The target is an antitoxin from the Bacteroidota/Chlorobiota group.

Target sequence: MDNKINAWLEDILRSIDEIFDFLPQNPNFLEFQKDIKTKKAVERNIEIIGEAVNRITNYKSTTIEIQNARQIVGTRNRIAHEYDNISDEVIWTIIVRELPKLKEEILGIK

Starting binder: SRLERELDRALDEGIAILEREPGEDAREYAEMFRSYKRTGQMIDPVTPIALGMTPDHALRLVRWAIDDYGQ

The predicted pose of the binder on its target:
Amino acid sequence: MDNKINAWLEDILRSIDEIFDFLPQNPNFLEFQKDIKTKKAVERNIEIIGEAVNRITNYKSTTIEIQNARQIVGTRNRIAHEYDNISDEVIWTIIVRELPKLKEEILGIK
Amino acid sequence: SRLERELDRALDEGIAILEREPGEDAREYAEMFRSYKRTGQMIDPVTPIALGMTPDHALRLVRWAIDDYGQ
Repeated sequence: MDNKINAWLEDILRSIDEIFDFLPQNPNFLEFQKDIKTKKAVERNIEIIGEAVNRITNYKSTTIEIQNARQIVGTRNRIAHEYDNISDEVIWTIIVRELPKLKEEILGIK
Repeated sequence: SRLERELDRALDEGIAILEREPGEDAREYAEMFRSYKRTGQMIDPVTPIALGMTPDHALRLVRWAIDDYGQ
């Protein structure tokens, strides 16, 4: 596997693990919504994940297809452009359902 | 209430759009919205974790899905 691809895959895994480390032991949406510092850190890591996915997807004639990143990449694009329509609800849904699915997929690639 | 009526209409619209979309991801969002209609909670069918949203936040999520998948 190409060294750049491997590095980007590791960036994704690390960034996902960091998001879960940022969260309290019993996370819930309303507490997350109030915790501005954690929310901003999560948003930053989502941006890192989406960028790494984009780099893998655009790398040469890659044979790797990442299936579980649609909402993450879409949200990264919106965060990067500072659109006011990025909602806490979408970020929370990414944490709860999208990140676990992506992590399992990335582990299966490596 | 007005919020409850808007949410009910949005849920129906969101489910209809998601059911026409190809792919497992859209079907999973549709099932999550159906769980809201059944129980008052957005329950992800895969994890299966309840998202813990109020009706106002549920409406914002459903509207996002309508915009994201309705194109």

All structures and outcomes described here are computed predictions, and none was measured in an experiment.

The first step made D25L and Y69E in the starting binder. Asp25, in helix 2, formed salt bridges with target Arg97 and Lys101, while Tyr69, in helix 3, lay against target Arg70 and hydrogen-bonded to Gln71. Predicted binding was greatly reduced, and the start remained the running best. The variant could not be placed reliably on the target; lost charge pairing, lost aromatic packing or both may have been responsible.

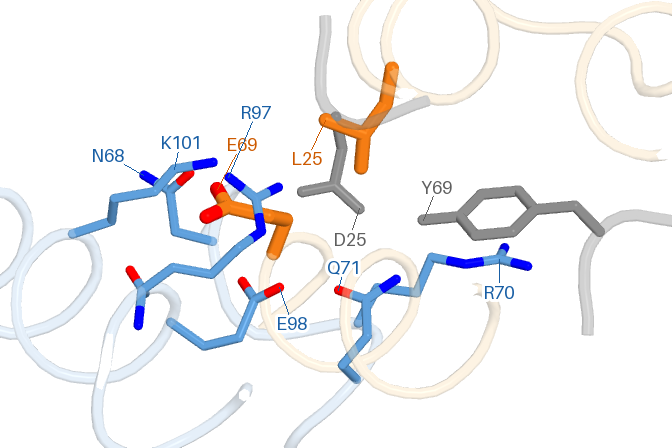
D25L and Y69E overlaid on the earlier pose, with old side chains gray, new ones orange and target residues, including Arg70, Gln71, Arg97 and Lys101, blue. Each close-up shows one of several predicted models, with close polar atoms joined by dashes; some don't hold up in repeat predictions, and the text doesn't count them.

The next step paired R60E with Y69E. Binder Arg60, in helix 3, packed against target Glu89 and formed a salt bridge with it, and Tyr69 met target Arg70 and Gln71. The pair was computed to be strongly unfavorable. No dependable pose emerged. Glutamate at 60 would probably repel target Glu89, although Y69E, shared with the previous step, could account for both results.

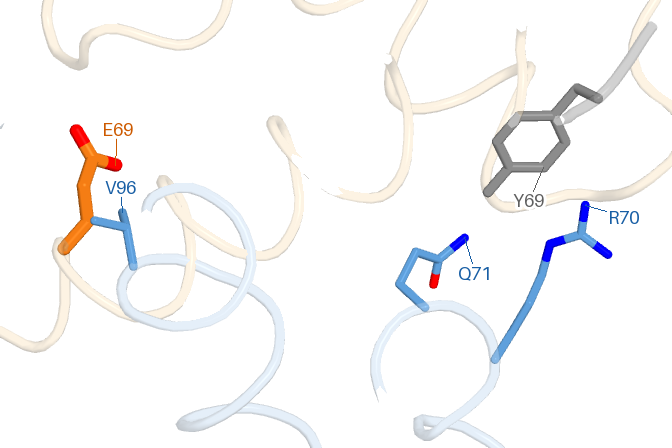
Y69E overlaid on the earlier pose, near target Arg70, Gln71 and Val96.

M42L and I49A changed two binder loop residues. Met42 had no lasting contact with the target, and Ile49 rested on target Val96. Predicted binding was improved, making this variant the running best. Leu42 also lacked steady contact, Ala49 only grazed Val96, and binder Met53 gained packing against target Trp92. The loop may have settled differently, but neither substitution can be credited alone.

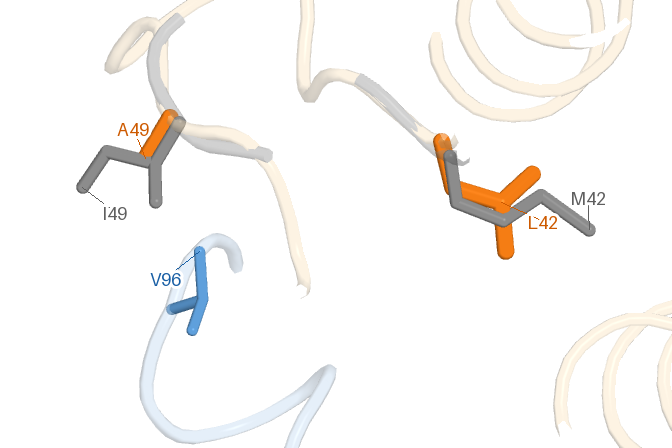
I49A and M42L, shown with target Val96.

On that background came E28D and L51Y. Glu28, in helix 2, formed salt bridges with target Arg97 and Lys101. Loop residue Leu51 packed against target Trp92 and Thr93 and made a backbone hydrogen bond to Trp92. This step reduced predicted binding and was not kept. The shorter Asp28 paired only with Arg97, while Tyr51 added packing against target Val96 but lacked the backbone bond. Either loss could have outweighed the added packing.

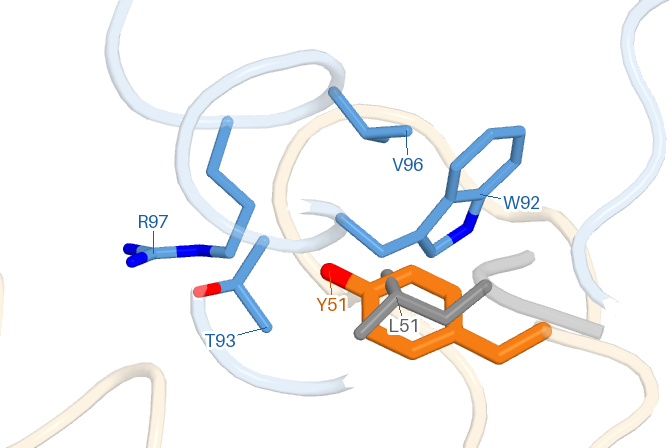
L51Y beside target Trp92, Thr93, Val96 and Arg97.

A49E and Y69F altered the loop alanine that grazed target Val96 and the helix 3 tyrosine beside target Arg70 and Gln71. A large reduction in predicted binding followed, with no trustworthy pose. Phenylalanine lacks the hydroxyl that probably bonded to Gln71, and glutamate is a poor partner for a valine, so either substitution may have contributed.

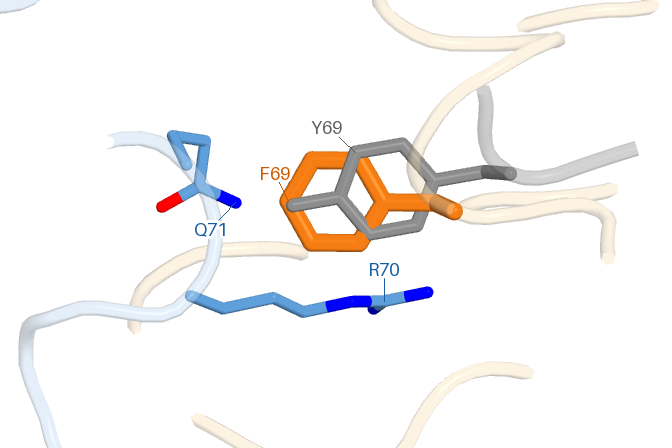
Y69F with target Arg70 and Gln71.

A49I returned isoleucine to the loop, where alanine had made slight contact with target Val96, and D56E changed a helix 3 residue with no steady target partner. The combination was computed to be favorable and became the running best, retaining Leu42. Ile49 again packed against Val96, whereas Glu56 made no lasting contact. Fuller hydrophobic packing is a plausible reason, but the opposite change at 49 had also been part of a favorable step, so the accompanying substitutions may have mattered.

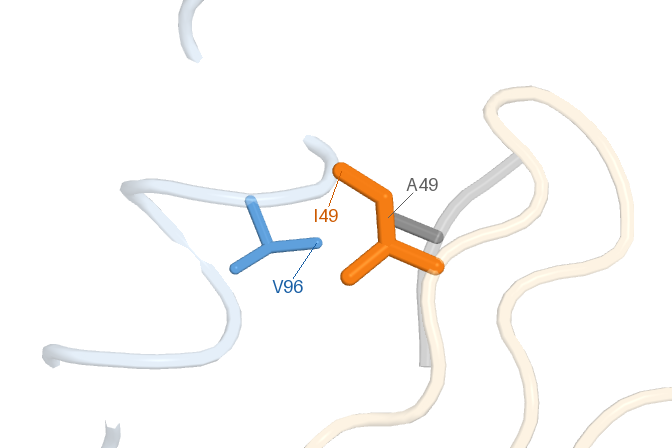
A49I next to target Val96.

M53F and P55A came next. Loop residue Met53 lay against target Phe29, Glu89 and Trp92, and Pro55, in helix 3, had no persistent target contact. Predicted binding was improved, and both substitutions were carried into the running best. Phe53 kept the methionine's partners and Ala55 gained none. Binder Glu28 added packing against target Arg97, while binder His57 lost its hydrogen bond to target Gln33. A ring may suit the aromatic neighbors of position 53, or alanine may suit the helix; this step did not separate them.

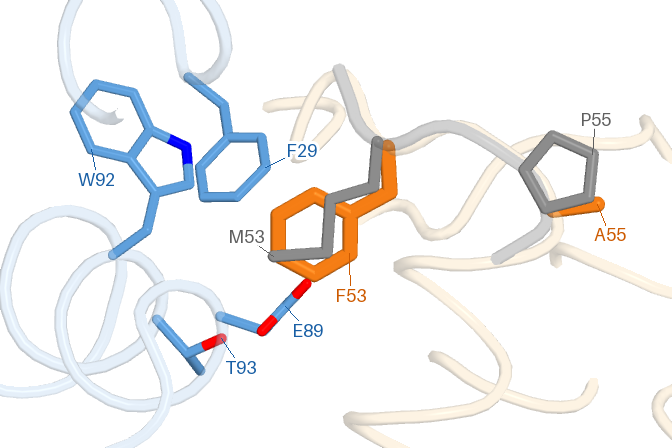
M53F and P55A with target Phe29, Glu89, Trp92 and Thr93.

D25V and M32A both fell in helix 2. In the running best, Asp25 hydrogen-bonded to target Gln71 besides pairing with Arg97 and Lys101, and binder Met32 brushed Arg97. Together they were computed to be highly unfavorable. The binder had no reliable placement, perhaps because valine offers neither charge nor side-chain hydrogen bonding, though removing the methionine could also have played a part.

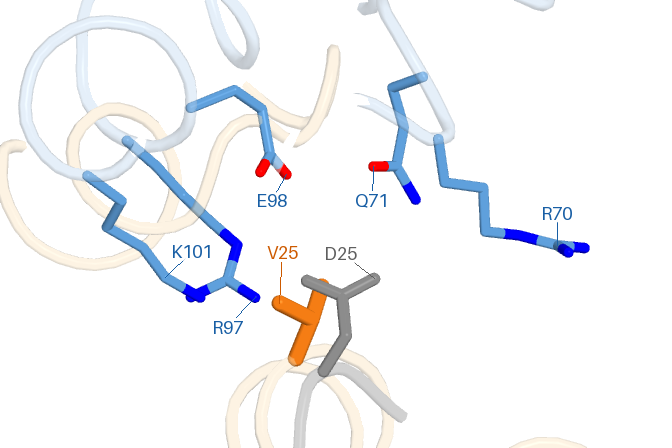
D25V overlaid on the earlier pose, among target Gln71, Arg97, Glu98 and Lys101.

D25R was combined with H57Q. Asp25 paired with target Arg97 and Lys101 but also sat near the like charge of target Glu98; His57, in helix 3, packed against target Phe29 and Glu89. Predicted binding was sharply reduced. Gln57 preserved the histidine's packing, but Arg25 only skimmed target Gln71, and binder Leu51 lost its backbone bond to target Trp92 and its contact with Val96. Charge reversal at 25 seems the likelier cause, and a new salt bridge from binder Asp68 to target Arg78 did not compensate.

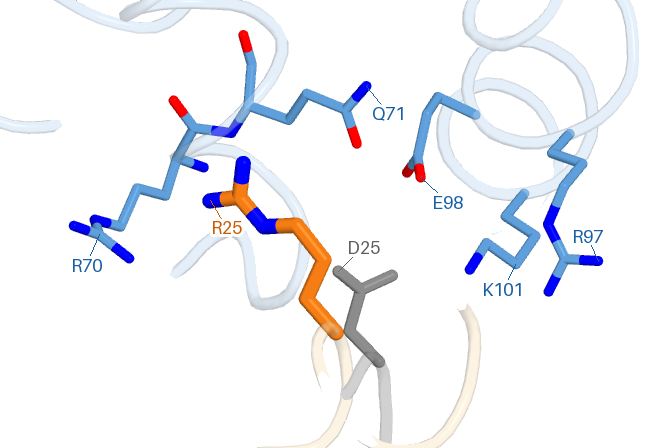
D25R with target Gln71, Arg97, Glu98 and Lys101.

Another step joined D25N to Y29Q in helix 2. Alongside the salt bridges of Asp25, Tyr29 packed against target Thr93 and Arg97 and hydrogen-bonded to Glu98. The result was computed to be unfavorable. Asn25 kept only a hydrogen bond to Arg97, Gln29 made glancing contacts, and binder Glu28 lost its salt bridge to Arg97. New contacts from binder Met32, Asp44 and Val46 apparently could not replace the missing charge and ring.

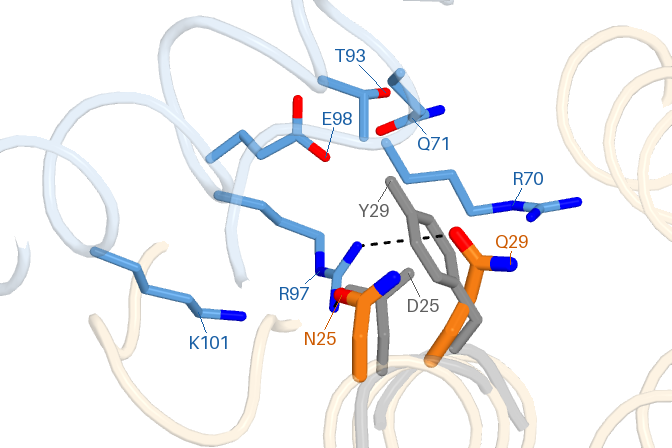
D25N and Y29Q with target Gln71, Thr93, Arg97, Glu98 and Lys101.

Y29L and L51I replaced the tyrosine lying on target Thr93 and Arg97 and the loop leucine, which now packed against target Trp92 and Val96. These substitutions greatly reduced predicted binding. Leu29 retained only Arg97, and Ile51 kept the backbone bond and Val96 but no longer packed against Trp92. Binder Glu28 again lost its pairing with Arg97, suggesting that Tyr29 helps organize that patch.

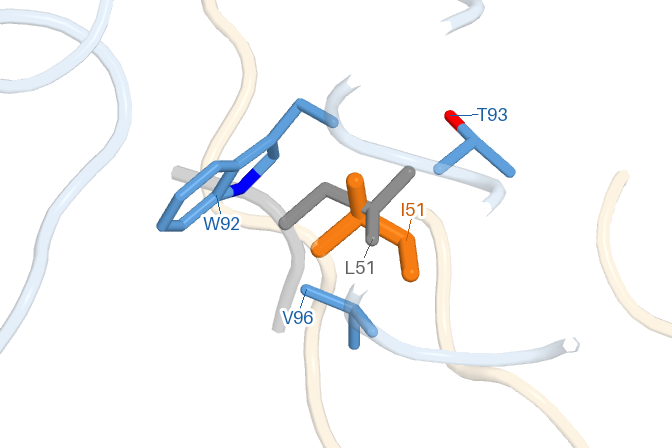
L51I beside target Trp92, Thr93 and Val96.

G52V changed a loop glycine in faint contact with target Phe29, and L61N changed a helix 3 leucine seated on target Glu89 and Val90. The step was computed to be very unfavorable, and no pose could be assigned with confidence. Valine may have strained a loop shape that glycine permits, and polar asparagine would be expected to cover Val90 poorly.

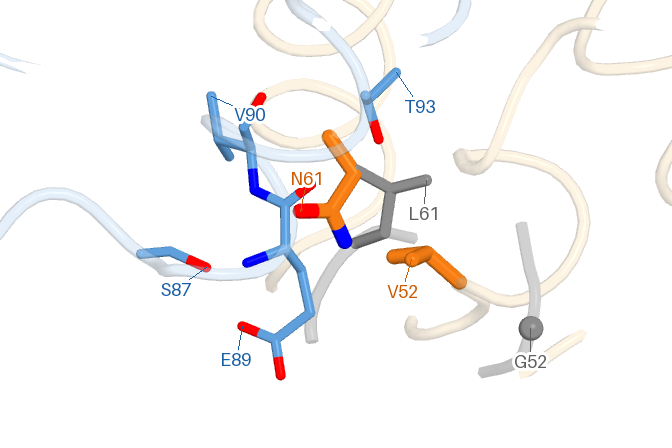
L61N and G52V overlaid on the earlier pose, with target Ser87, Glu89, Val90 and Thr93.

V46P and F53M were both loop substitutions. Val46 scarcely reached target Arg97, while Phe53 lay against target Phe29, Glu89 and Trp92. Predicted binding was essentially unchanged, so the running best stood. Pro46 had no steady contact and Met53 kept the phenylalanine's partners. Binder His57 regained its bond to target Gln33 and binder Asp67 paired with target Arg78, but binder Tyr29 lost its bond to target Glu98. Either hydrophobic residue seems acceptable at 53, unless the proline masked a difference.

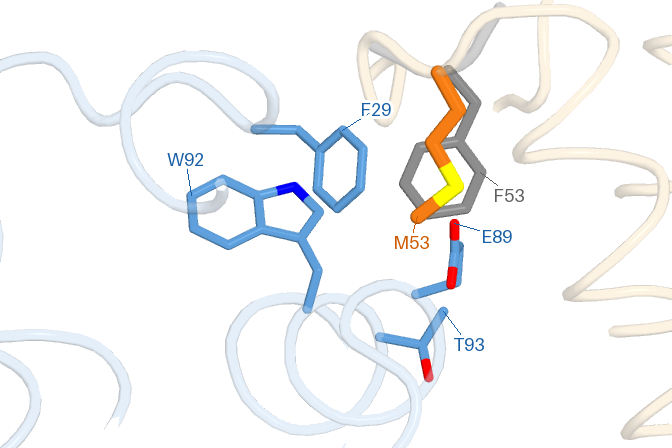
F53M with target Phe29, Glu89, Trp92 and Thr93.

D25E lengthened the helix 2 acid paired with target Arg97 and Lys101, and F53Y added a hydroxyl to the ring beside target Phe29, Glu89 and Trp92. Predicted binding was much reduced. Glu25 kept the hydrogen bond to target Gln71 but lost the salt bridges while remaining near target Glu98. Tyr53 held its packing and hydrogen-bonded to target Thr93 and the Glu89 backbone. The reach of the acid may thus matter as well as its charge, although burying the hydroxyl could also carry a cost.

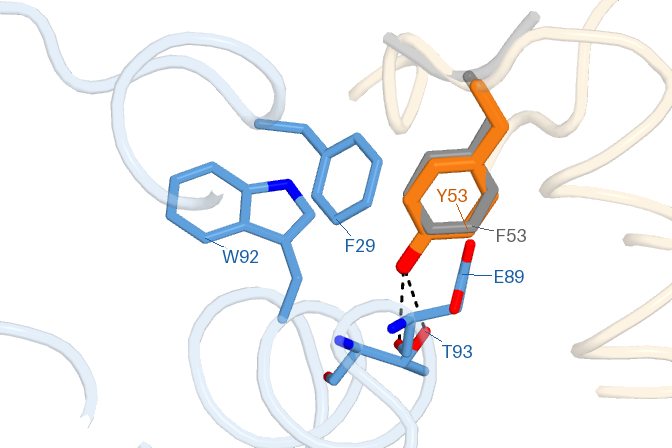
F53Y among target Phe29, Glu89, Trp92 and Thr93.

E28Q was tried with L51Y. Glu28 formed salt bridges with target Arg97 and Lys101, and Leu51 met target Trp92 and Val96. This pairing was computed to be strongly unfavorable. Gln28 reached the same partners through hydrogen bonds only. Tyr51 added packing against target Thr93 but lost the backbone bond to Trp92, and binder Tyr29 came off Thr93. Weaker charge attraction and crowding by the larger ring are both plausible causes.

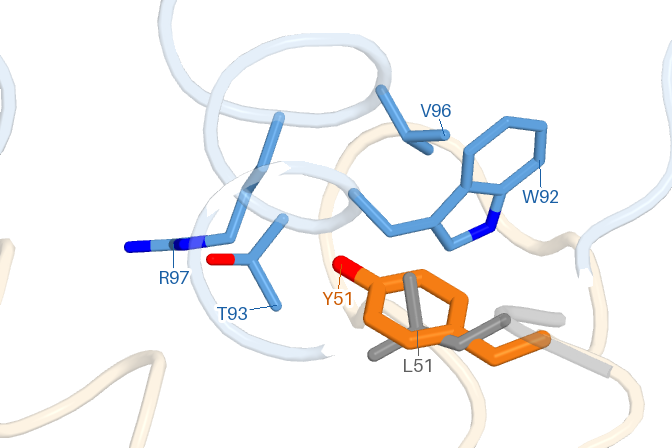
L51Y with target Trp92, Thr93, Val96 and Arg97.

L51Y was then coupled with D68E. Leu51 had its packing and backbone bond at target Trp92, and Asp68, in helix 3, held target Arg70 through a salt bridge and a backbone hydrogen bond. Predicted binding was reduced by a wide margin. Glu68 preserved the aspartate's interactions. Tyr51 extended to target Arg97, but the backbone bond to Trp92 was missing, as in every Tyr51 variant, and binder Tyr29 again left target Thr93. That pattern points to L51Y, though it was never tested alone.

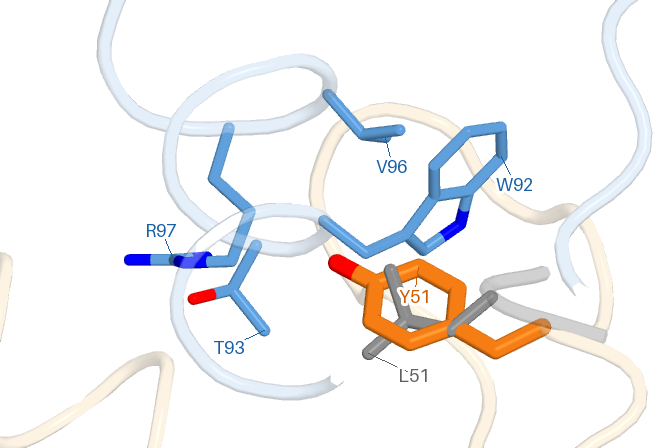
L51Y near target Trp92, Thr93, Val96 and Arg97.

D44R and L61W replaced a loop aspartate that packed and formed a salt bridge with target Arg97, and the helix 3 leucine on target Glu89 and Val90. The computed effect was highly unfavorable, and the bound arrangement was uncertain. Arginine at 44 would likely repel Arg97, and tryptophan may be too bulky for the leucine's space.

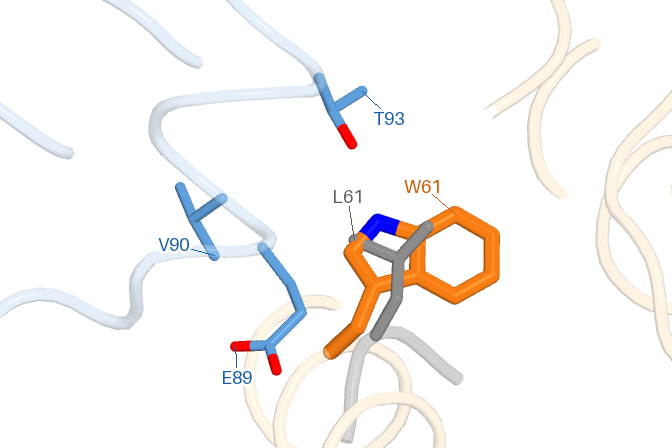
L61W with target Glu89, Val90 and Thr93.

D44W and R60A changed the loop aspartate paired with target Arg97 and the helix 3 arginine paired with target Glu89. Predicted binding was severely reduced. Without a credible pose, new contacts could not be read, but removing complementary charges from separate parts of the interface is a reasonable explanation.

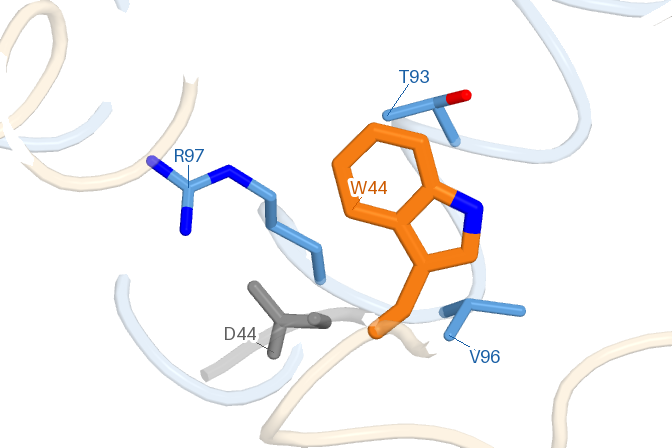
D44W overlaid on the earlier pose, beside target Thr93, Val96 and Arg97.

The best design overall came from the M53F and P55A step and also carried M42L and D56E, with Ile49 restored. Its predicted binding was greatly improved over the start, and its interface was modelled with confidence.

Final binder: SRLERELDRALDEGIAILEREPGEDAREYAEMFRSYKRTGQLIDPVTPIALGFTAEHALRLVRWAIDDYGQ

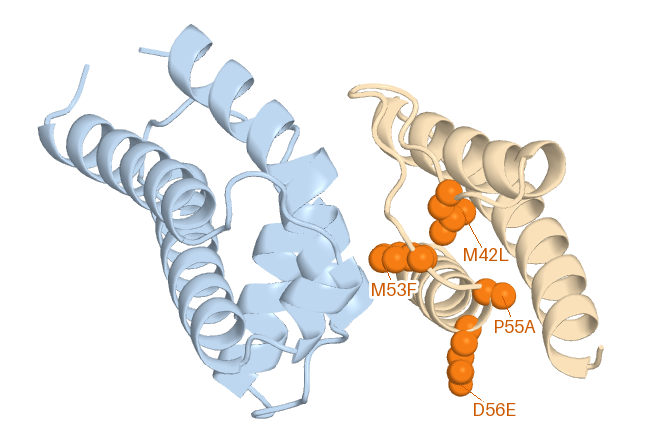
The whole final complex, with the target pale blue, the binder pale orange and side chains that differ from the start as orange spheres.

The predictions favor a binder that meets target Arg97 and Lys101 with acids of suitable length: aspartate at 25 and 44, and glutamate at 28. Binder Tyr29 supports this patch by covering target Thr93 and Arg97 and bonding to Glu98. In the loop, they favor hydrophobic side chains: Ile49 on target Val96, Leu51 on target Trp92 and Val96 with its backbone bond intact, and phenylalanine or methionine at 53 against target Phe29 and Trp92. Along helix 3, the favored design sets His57 on target Phe29, Arg60 against target Glu89, Leu61 and Trp64 over target Val90, and Asp68 and Tyr69 beside target Arg70, with the tyrosine bonding to Gln71.

Because substitutions came in pairs, these individual preferences remain inferences. The predictions argue against removing or reversing the interface charges, changing the length of the acids at 25 and 28, replacing Tyr29 or Tyr69, putting tyrosine at 51, or making 61 polar or much larger. Added contacts generally did not make up for a lost salt bridge or backbone hydrogen bond.